Nanobody substitutions against an archaeal iron-sulfur cluster assembly accessory protein

A phenylalanine on a short stretch of helix marks this site on the target, an iron-sulfur cluster assembly accessory protein from Archaea. A strand tyrosine lies nearby, with charged and polar side chains around them. The binder is a 113-residue nanobody.

Target sequence: MGKKMNNIITLTPKAVEKAKSFSEKRGGYVKFGIRKGGCSGYMYDIGFAKEVSEGDALVRQDGAEVVVPSGAKEFLRGSTIDYQDSLMGAGFRIQNPNVTKSCKCGHSVK

Starting nanobody: QVQLQESGGGLVQPGGSLRLSCAASGTTDSILLMGWYRQAPGKERELVASIFSNGNTYYAESVEGRFTISRDNVKNTLYLQMNSLKPEDTAMYYCRDFLDDSWGQGTQVTVSS

Here is the predicted structure of the unmutated complex.
Amino acid sequence: MGKKMNNIITLTPKAVEKAKSFSEKRGGYVKFGIRKGGCSGYMYDIGFAKEVSEGDALVRQDGAEVVVPSGAKEFLRGSTIDYQDSLMGAGFRIQNPNVTKSCKCGHSVK
Amino acid sequence: QVQLQESGGGLVQPGGSLRLSCAASGTTDSILLMGWYRQAPGKERELVASIFSNGNTYYAESVEGRFTISRDNVKNTLYLQMNSLKPEDTAMYYCRDFLDDSWGQGTQVTVSS
């Protein structure tokens, strides 16, 4: 994976399909962010953005378009976004190779 | 909550070297990602390099191969070794804790004959 600005993160095929579905139904973009909090010091902030703000990255992959806020770009760089659809729950999952320990508490939407 | 203080800047000739330091204090238990930014006169602040607590690094293309970022997790200190300096490296250099969104006051690096 090179250092391409428009490929900060990589989506699995399932994540691509779900991101496209949410965008078609709601207009806009799934947003993958980060904020301070949680037991390991951070929480993933997965939400929805109607427009791309200045400084944010718009990631395009296989017809999906998703947003990474400017404050999250460097923290999420190199992450893989998957989507879980099981009886345990449904939602996006962020796999960040740059952190070896997390509280897993940042998987919820919003 | 995290306070950052840079040092090590100065005037150096092209081809020279400098080592910047950034001391972190305050609530430093969970500093997961730190980095160096720079801002040249009349330009926007840009990322130079970043490093995670596990040692993984990222470099801007303009400095890769010449600059080395490192951190001492015991001292909570971030370093930037700058080699083969060029006039275009002239800038105010800032230390950042990304998740706390904390910045230092900056240290000036001037590369000029």
């Amino acid at each position: 994976m090179g250092k391409k600005m428009n490929n900060i993160i990589t989506l699995t095929p399932k994540a691509v399909e779900k991101a496209k579905s949410f965008s078609e139904k709601r207009g806009g973009y799934v947003k993958f962010g980060i904020r301070k909090g949680g037991c390991s010091g951070y929480m993933y902030d997965i939400g929805f953005a109607k427009e791309v703000s200045e400084g944010d990255a718009l990631v395009r992959q296989d017809g999906a378009e998703v947003v990474v806020p400017s404050g999250a770009k460097e923290f999420l760089r190199g992450s893989t976004i998957d989507y879980q659809d099981s009886l345990m729950g449904a939602g996006f999952r962020i796999q960040n190779p740059n952190v070896t320990k997390s509280c897993k508490c940042g998987h919820s939407v919003k | 909550q995290v306070q950052l203080q840079e040092s090590g800047g100065g005037l150096v000739q092209p081809g020279g070297s400098l080592r910047l330091s950034c001391a972190a204090s305050g609530t430093t238990d969970s500093i997961l990602l730190m980095g160096w930014y720079r801002q040249a006169p009349g330009k926007e602040r840009e990322l130079v390099a970043s490093i995670f607590s596990n040692g993984n690094t990222y470099y801007a293309e303009s400095v890769e191969g010449r600059f080395t970022i490192s951190r001492d997790n015991v001292k909570n200190t971030l370093y930037l070794q700058m080699n083969s300096l060029k006039p275009e490296d002239t800038a105010m250099y800032y230390c950042r804790d990304f998740l706390d969104d904390s910045w230092g006051q900056g240290t000036q690096v001037t590369v000029s004959s």

Numbering runs sequentially along each chain, without an antibody scheme. All structures and outcomes here are computed from models of the interface, not measured.

The phenylalanine is the target's F75, initially touched by the binder's L32, L33, F52 and L99. The binder's N54 and N56 hydrogen-bond to target N98, and its D100 pairs with target K36. Each candidate is built on, and compared with, the best design so far, called the template.

1. D100W, in CDR3, is predicted to diminish binding sharply. The aspartate forms a salt bridge with target K36, and with tryptophan there the nanobody has no reliable placement. Losing the charge pair, adding a bulky ring, or both could be responsible. The starting design remains the template.

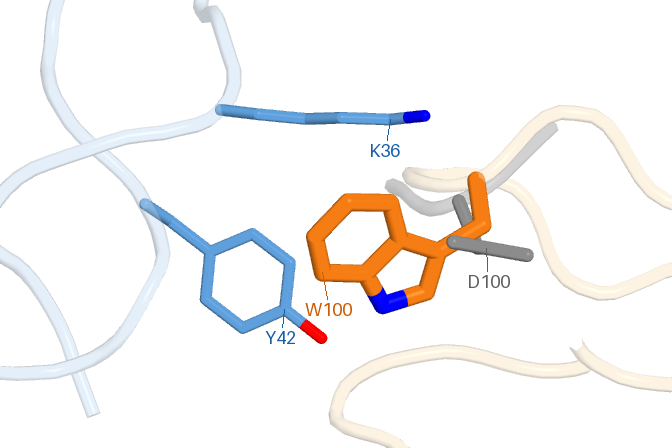
D100W is shown near target K36 and Y42, with the old side chain gray, the new one orange and target residues blue. Here and below, any dashes link polar atoms that lie close in one sampled model; the text follows the consensus of the predictions, so the two can differ.

2. S53K, in CDR2, is computed to be favorable. Neither serine nor lysine touches the target consistently, so the contacts do not explain the gain. K53 becomes part of the template.

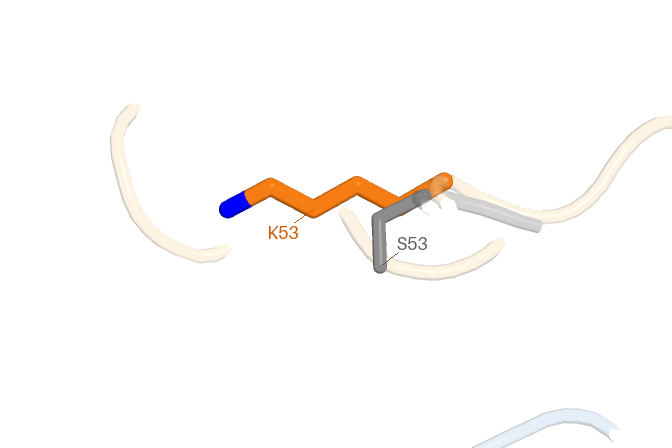
S53K is shown with no target residue near enough to draw.

3. With F52I and N54A in CDR2, the candidate is expected to be a much weaker binder. In the template, F52 lies against target F75, N98 and V99, while N54 hydrogen-bonds to the N98 backbone. Removing both the ring and the amide leaves no dependable model of the complex, and their separate effects are unknown here. Neither substitution is kept.

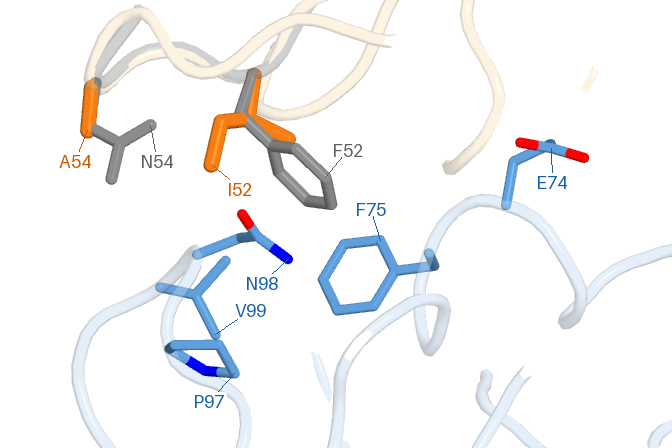
F52I and N54A are overlaid on the earlier design's pose, beside target E74, F75, P97, N98 and V99.

4. N56R, in CDR2, is computed to be strongly unfavorable. The asparagine's hydrogen bond to target N98 gives way to an arginine that bonds to the P97 backbone and rests against P97 and N98. Despite the added contact, a long, flexible cation seems to suit this loop less well than a compact amide. The template keeps N56.

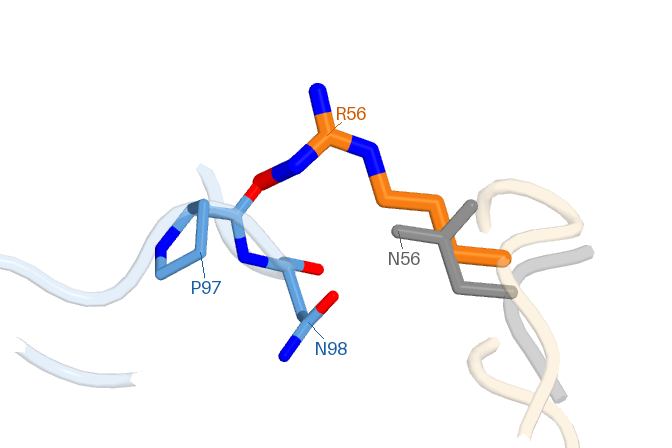
N56R is shown beside target P97 and N98.

5. Y58D and Y59S in CDR2, together with L99E in CDR3, are predicted to diminish binding greatly. Y58 had leaned on target R77, Y59 had no steady partner, and L99 had nestled against target I34 and Y42. The candidate cannot be placed with confidence. A carboxylate on that hydrophobic patch is a plausible cause, though it is not tested alone. All three are dropped.

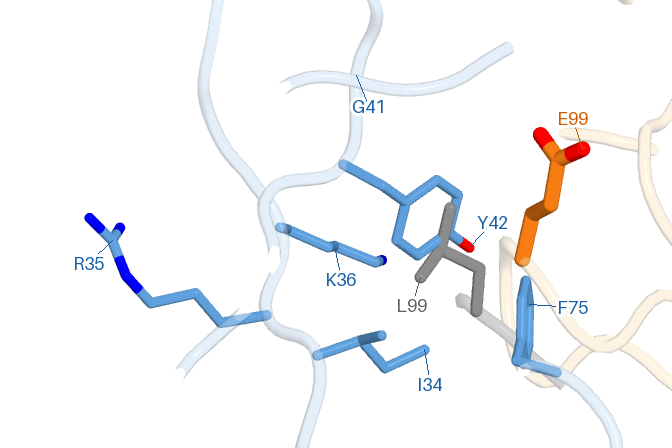
L99E is shown among target I34, R35, K36, G41, Y42 and F75.

6. S30T and L32I, both in CDR1, give what is expected to be a stronger binder. Position 30 stays clear of the target, while I32 keeps the leucine's contacts with target Y42 and F75 and adds G41. The beta-branched shape may fit this surface better, but the gain belongs to the pair. Both enter the template.

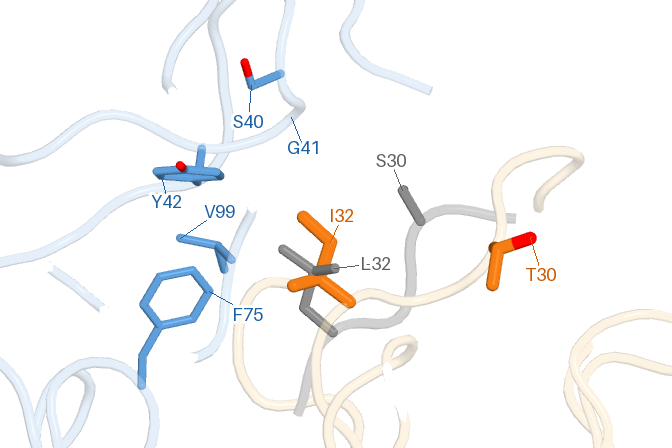
L32I and S30T are shown near target S40, G41, Y42, F75 and V99.

7. D29A and I31L in CDR1, with Y58R in CDR2, are predicted to boost binding. A29 now grazes target S40 and G41, and position 31 still has no steady contact. R58 lies against target R77 as the tyrosine did, despite bringing like charges together. Elsewhere, the binder's T30 reaches target K36, and its L99 gains R35 while losing F75. A small shift in seating may underlie the gain, which cannot be assigned to one substitution. All three are carried forward.

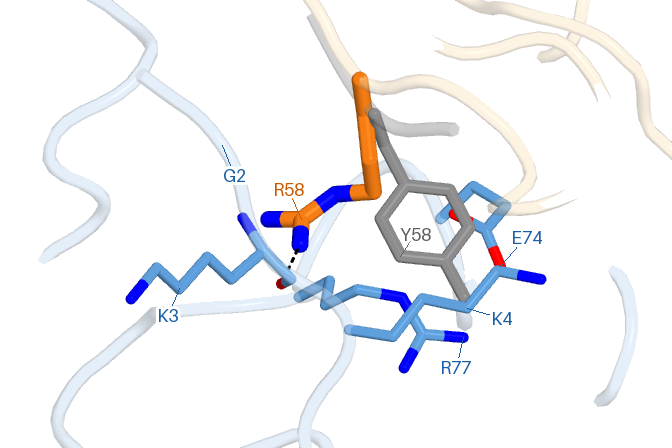
Y58R is shown with target G2, K3, K4, E74 and R77.

8. The combination of I32Y and L33Y in CDR1 with F98S in CDR3 is computed to be highly unfavorable. In the template, I32 and L33 both touch target F75, and L33 and F98 both touch E74. No credible arrangement emerges for the candidate. The tyrosines may crowd the target helix, while serine offers little of the surface the phenylalanine supplied. The template stands.

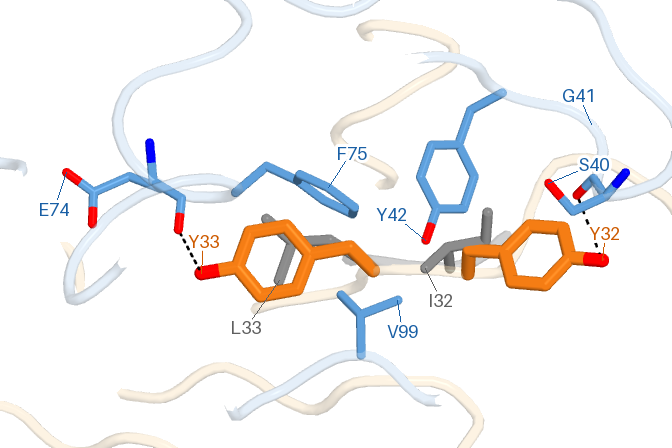
I32Y and L33Y are shown near target G41, Y42, E74 and F75.

9. A29L, T30L and L33W, all in CDR1, are expected to make a far weaker binder. The original residues meet target S40 and G41, K36, and the E74 and F75 pair, respectively. Each replacement is larger, and the binding mode becomes uncertain, perhaps because the loop has too little room. None is retained.

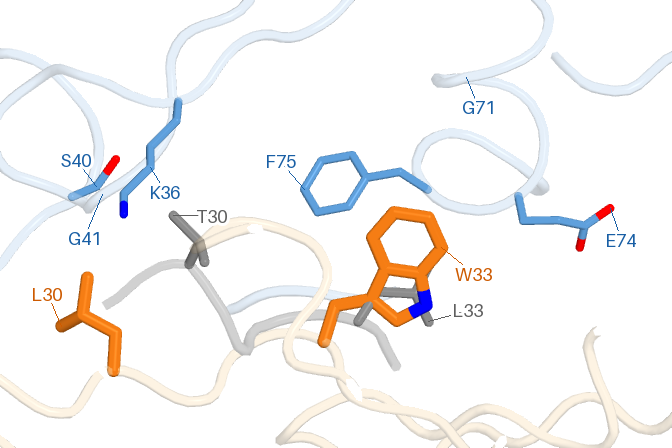
L33W and T30L are shown near target K36, G41, E74 and F75.

10. T30S and M34L in CDR1, plus N56R in CDR2, are predicted to diminish binding. S30 still touches target K36, position 34 has no steady contact either way, and R56 both hydrogen-bonds to and rests on target N98. With those contacts preserved, the loss has no obvious structural cause, although candidate 4 makes the arginine a suspect. The template is unchanged.

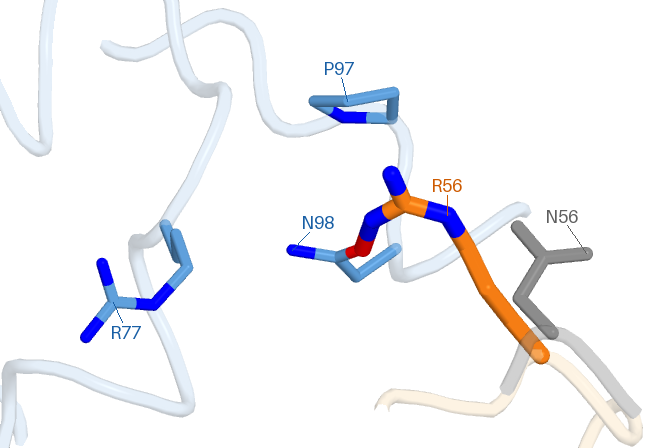
N56R is shown with target R77, P97 and N98.

11. A candidate carrying A29K in CDR1, F52N in CDR2 and L99W in CDR3 is expected to be a much weaker binder. It puts a long cation where alanine brushed target S40 and G41, and removes the ring beside target F75. It also enlarges a side chain already fitted against target I34, R35, K36 and Y42. Any of these could explain why its position on the target is unresolved, and all are discarded.

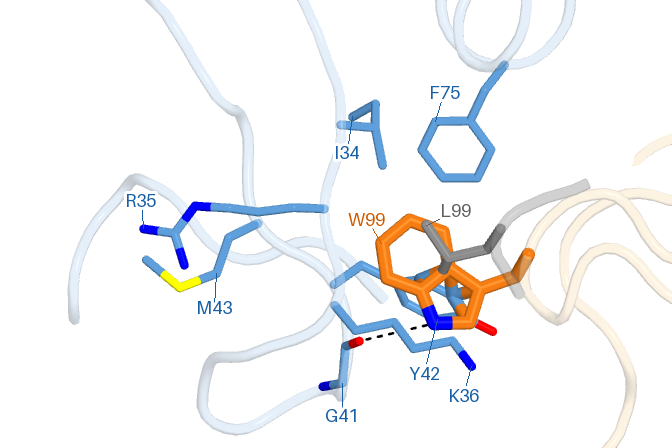
L99W is shown among target I34, R35, K36, Y42 and F75.

12. F52V, in CDR2, is computed to be strongly unfavorable. Without the ring against target F75, N98 and V99, the nanobody finds no convincing placement. Because this substitution comes alone, it suggests that hydrophobicity is not enough here: valine probably lacks the reach and flat face needed to span the target's helix and loop. F52 stays.

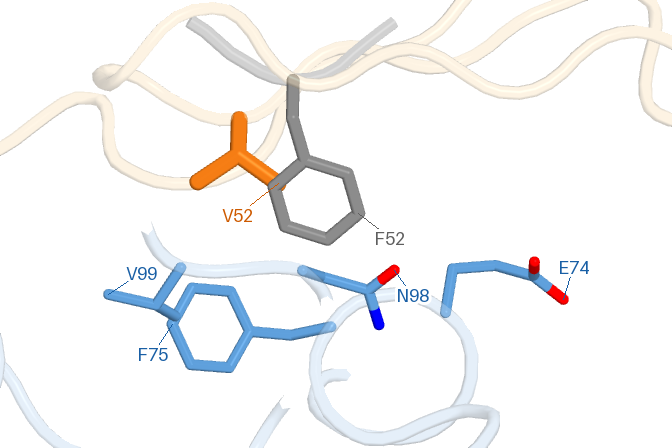
F52V is shown beside target E74, F75, N98 and V99.

13. Pairing F52H in CDR2 with F98E in CDR3 is predicted to diminish binding severely. Histidine offers target F75 and V99 a smaller, more polar ring, and glutamate puts a negative charge where the binder's F98 lay against target E74. Poorer packing and repulsion are both plausible, but the modelled complex is too uncertain to tell. Neither is adopted.

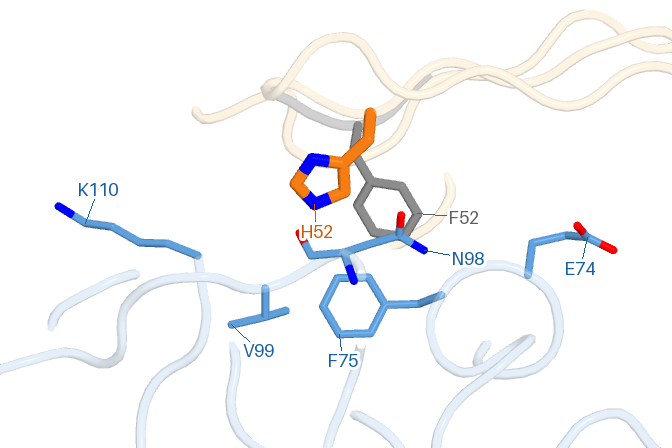
F52H is shown with target E74, F75, N98, V99 and K110.

14. A29S in CDR1, R58E in CDR2 and L99S in CDR3 are together computed to be very unfavorable. A29S is a small change beside target S40 and G41, and E58 could in principle pair with target R77, yet no trustworthy complex results. Shrinking L99 may leave target I34 and Y42 uncovered, outweighing any benefit from the charge reversal. The template carries on.

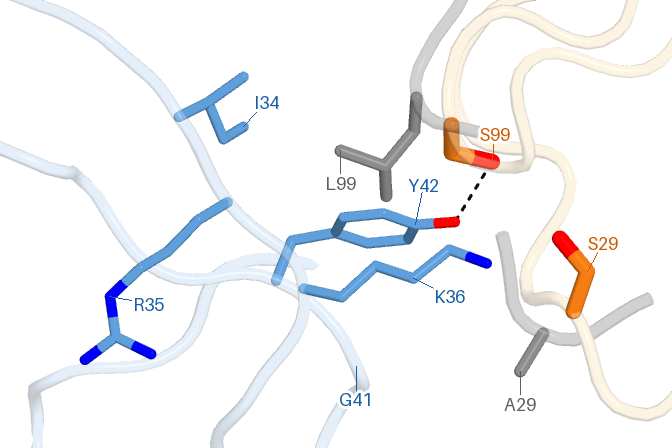
L99S and A29S are shown near target I34, R35, K36, G41 and Y42.

15. With L33H in CDR1 and L99W in CDR3, the nanobody is expected to be a far weaker binder. One leucine had met target E74 and F75, and the other the strand surface around I34 and Y42. The candidate has no well-defined orientation, possibly because rigid rings fit poorly in spaces that suit leucine. Both leucines remain.

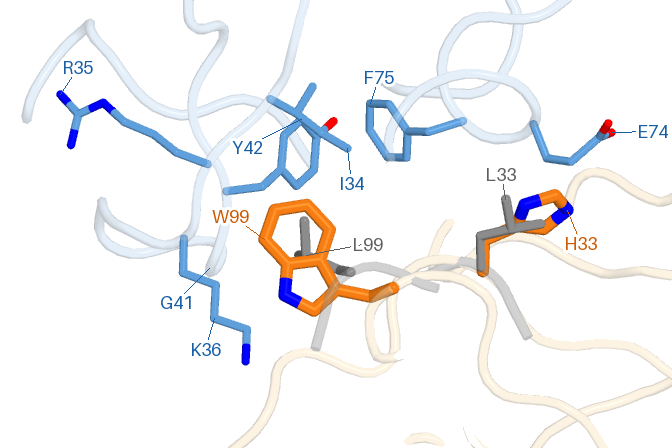
L99W and L33H are shown among target I34, K36, Y42, E74 and F75.

16. T28L, in CDR1, is predicted to leave binding essentially unchanged. Neither side chain makes a lasting contact with the target, which fits the indifference to a greasier residue. The template keeps T28.

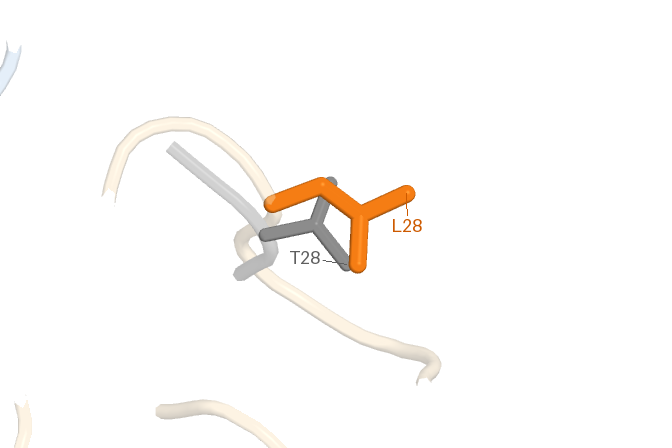
T28L is shown with no target residue within drawing range.

17. I32L in CDR1 and F52Q in CDR2 are predicted to diminish binding markedly. I32 had touched target G41, Y42 and F75, and F52 had covered F75, N98 and V99, but the candidate cannot be positioned reliably. Leucine served at position 32 in earlier templates, so loss of the phenylalanine ring is the likelier cause. Both are set aside.

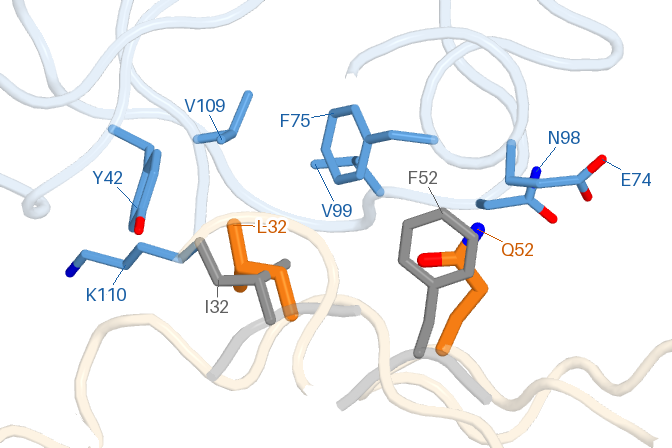
I32L and F52Q are shown near target Y42, E74, F75, N98 and V99.

18. L33I, in CDR1, is computed to be unfavorable. Isoleucine touches the same target residues, E74 and F75, so the identity of the contacts does not explain the loss. Branching closer to the backbone may simply fit the helix less snugly. L33 is retained.

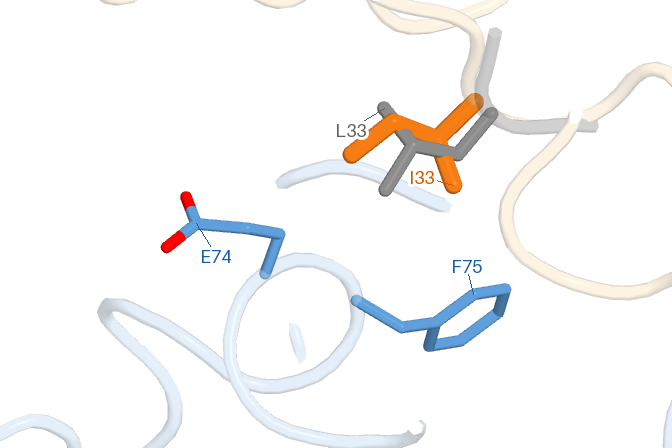
L33I is shown against target E74 and F75.

19. N56G, in CDR2, is expected to give a weaker binder. The hydrogen bond to target N98 disappears, and glycine makes no steady contact in its place. Taken with the arginine results, this suggests that the site prefers a polar side chain of about asparagine's length. N56 stays.

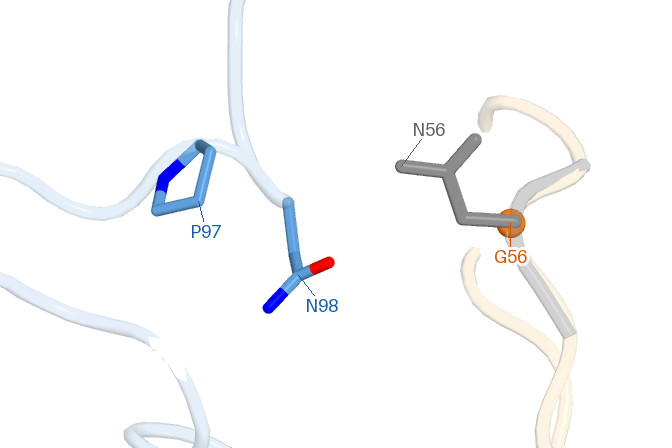
N56G is shown beside target P97 and N98.

The best design overall is candidate 7, which carries D29A, S30T, I31L, L32I, S53K and Y58R. Its interface is modelled with confidence, and it is expected to be a much stronger binder than the starting nanobody.

Final nanobody: QVQLQESGGGLVQPGGSLRLSCAASGTTATLILMGWYRQAPGKERELVASIFKNGNTRYAESVEGRFTISRDNVKNTLYLQMNSLKPEDTAMYYCRDFLDDSWGQGTQVTVSS

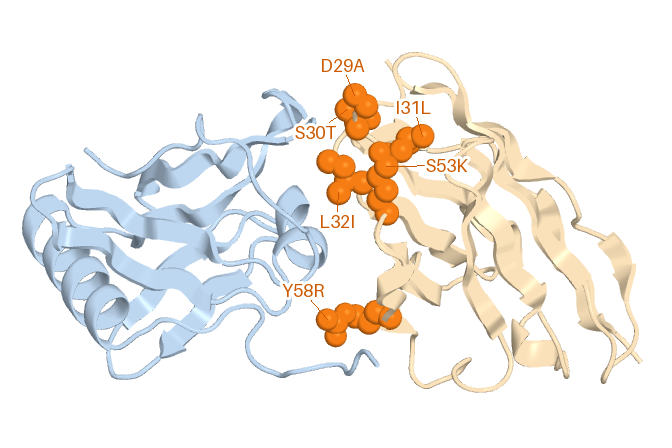
The final complex is shown with the target pale blue, the binder pale orange and side chains that differ from the start as orange spheres.

The predictions favor a closely fitted hydrophobic core around target F75 and Y42. On the binder, that means phenylalanine at 52, leucine at 33 and an aliphatic residue at 32, where isoleucine accompanies a gain. Leucine at 99 covers the target's strands, and F98 and framework L47 lie against target E74. The case for L99 and F98 is less direct, since they change only in combinations.

Around that core, the models favor aspartate at binder position 100 for target K36, and asparagine at 56 for target N98, whose backbone also bonds to binder N54. The best design has small residues at 29 and 30 and lysine at 53, and it tolerates arginine at 58 despite target R77. The changes to avoid, by these predictions, are a smaller side chain at 52, isoleucine at 33, arginine or glycine at 56 and tryptophan at 100. Rings at 33 and bulky or polar replacements at 99 also look risky.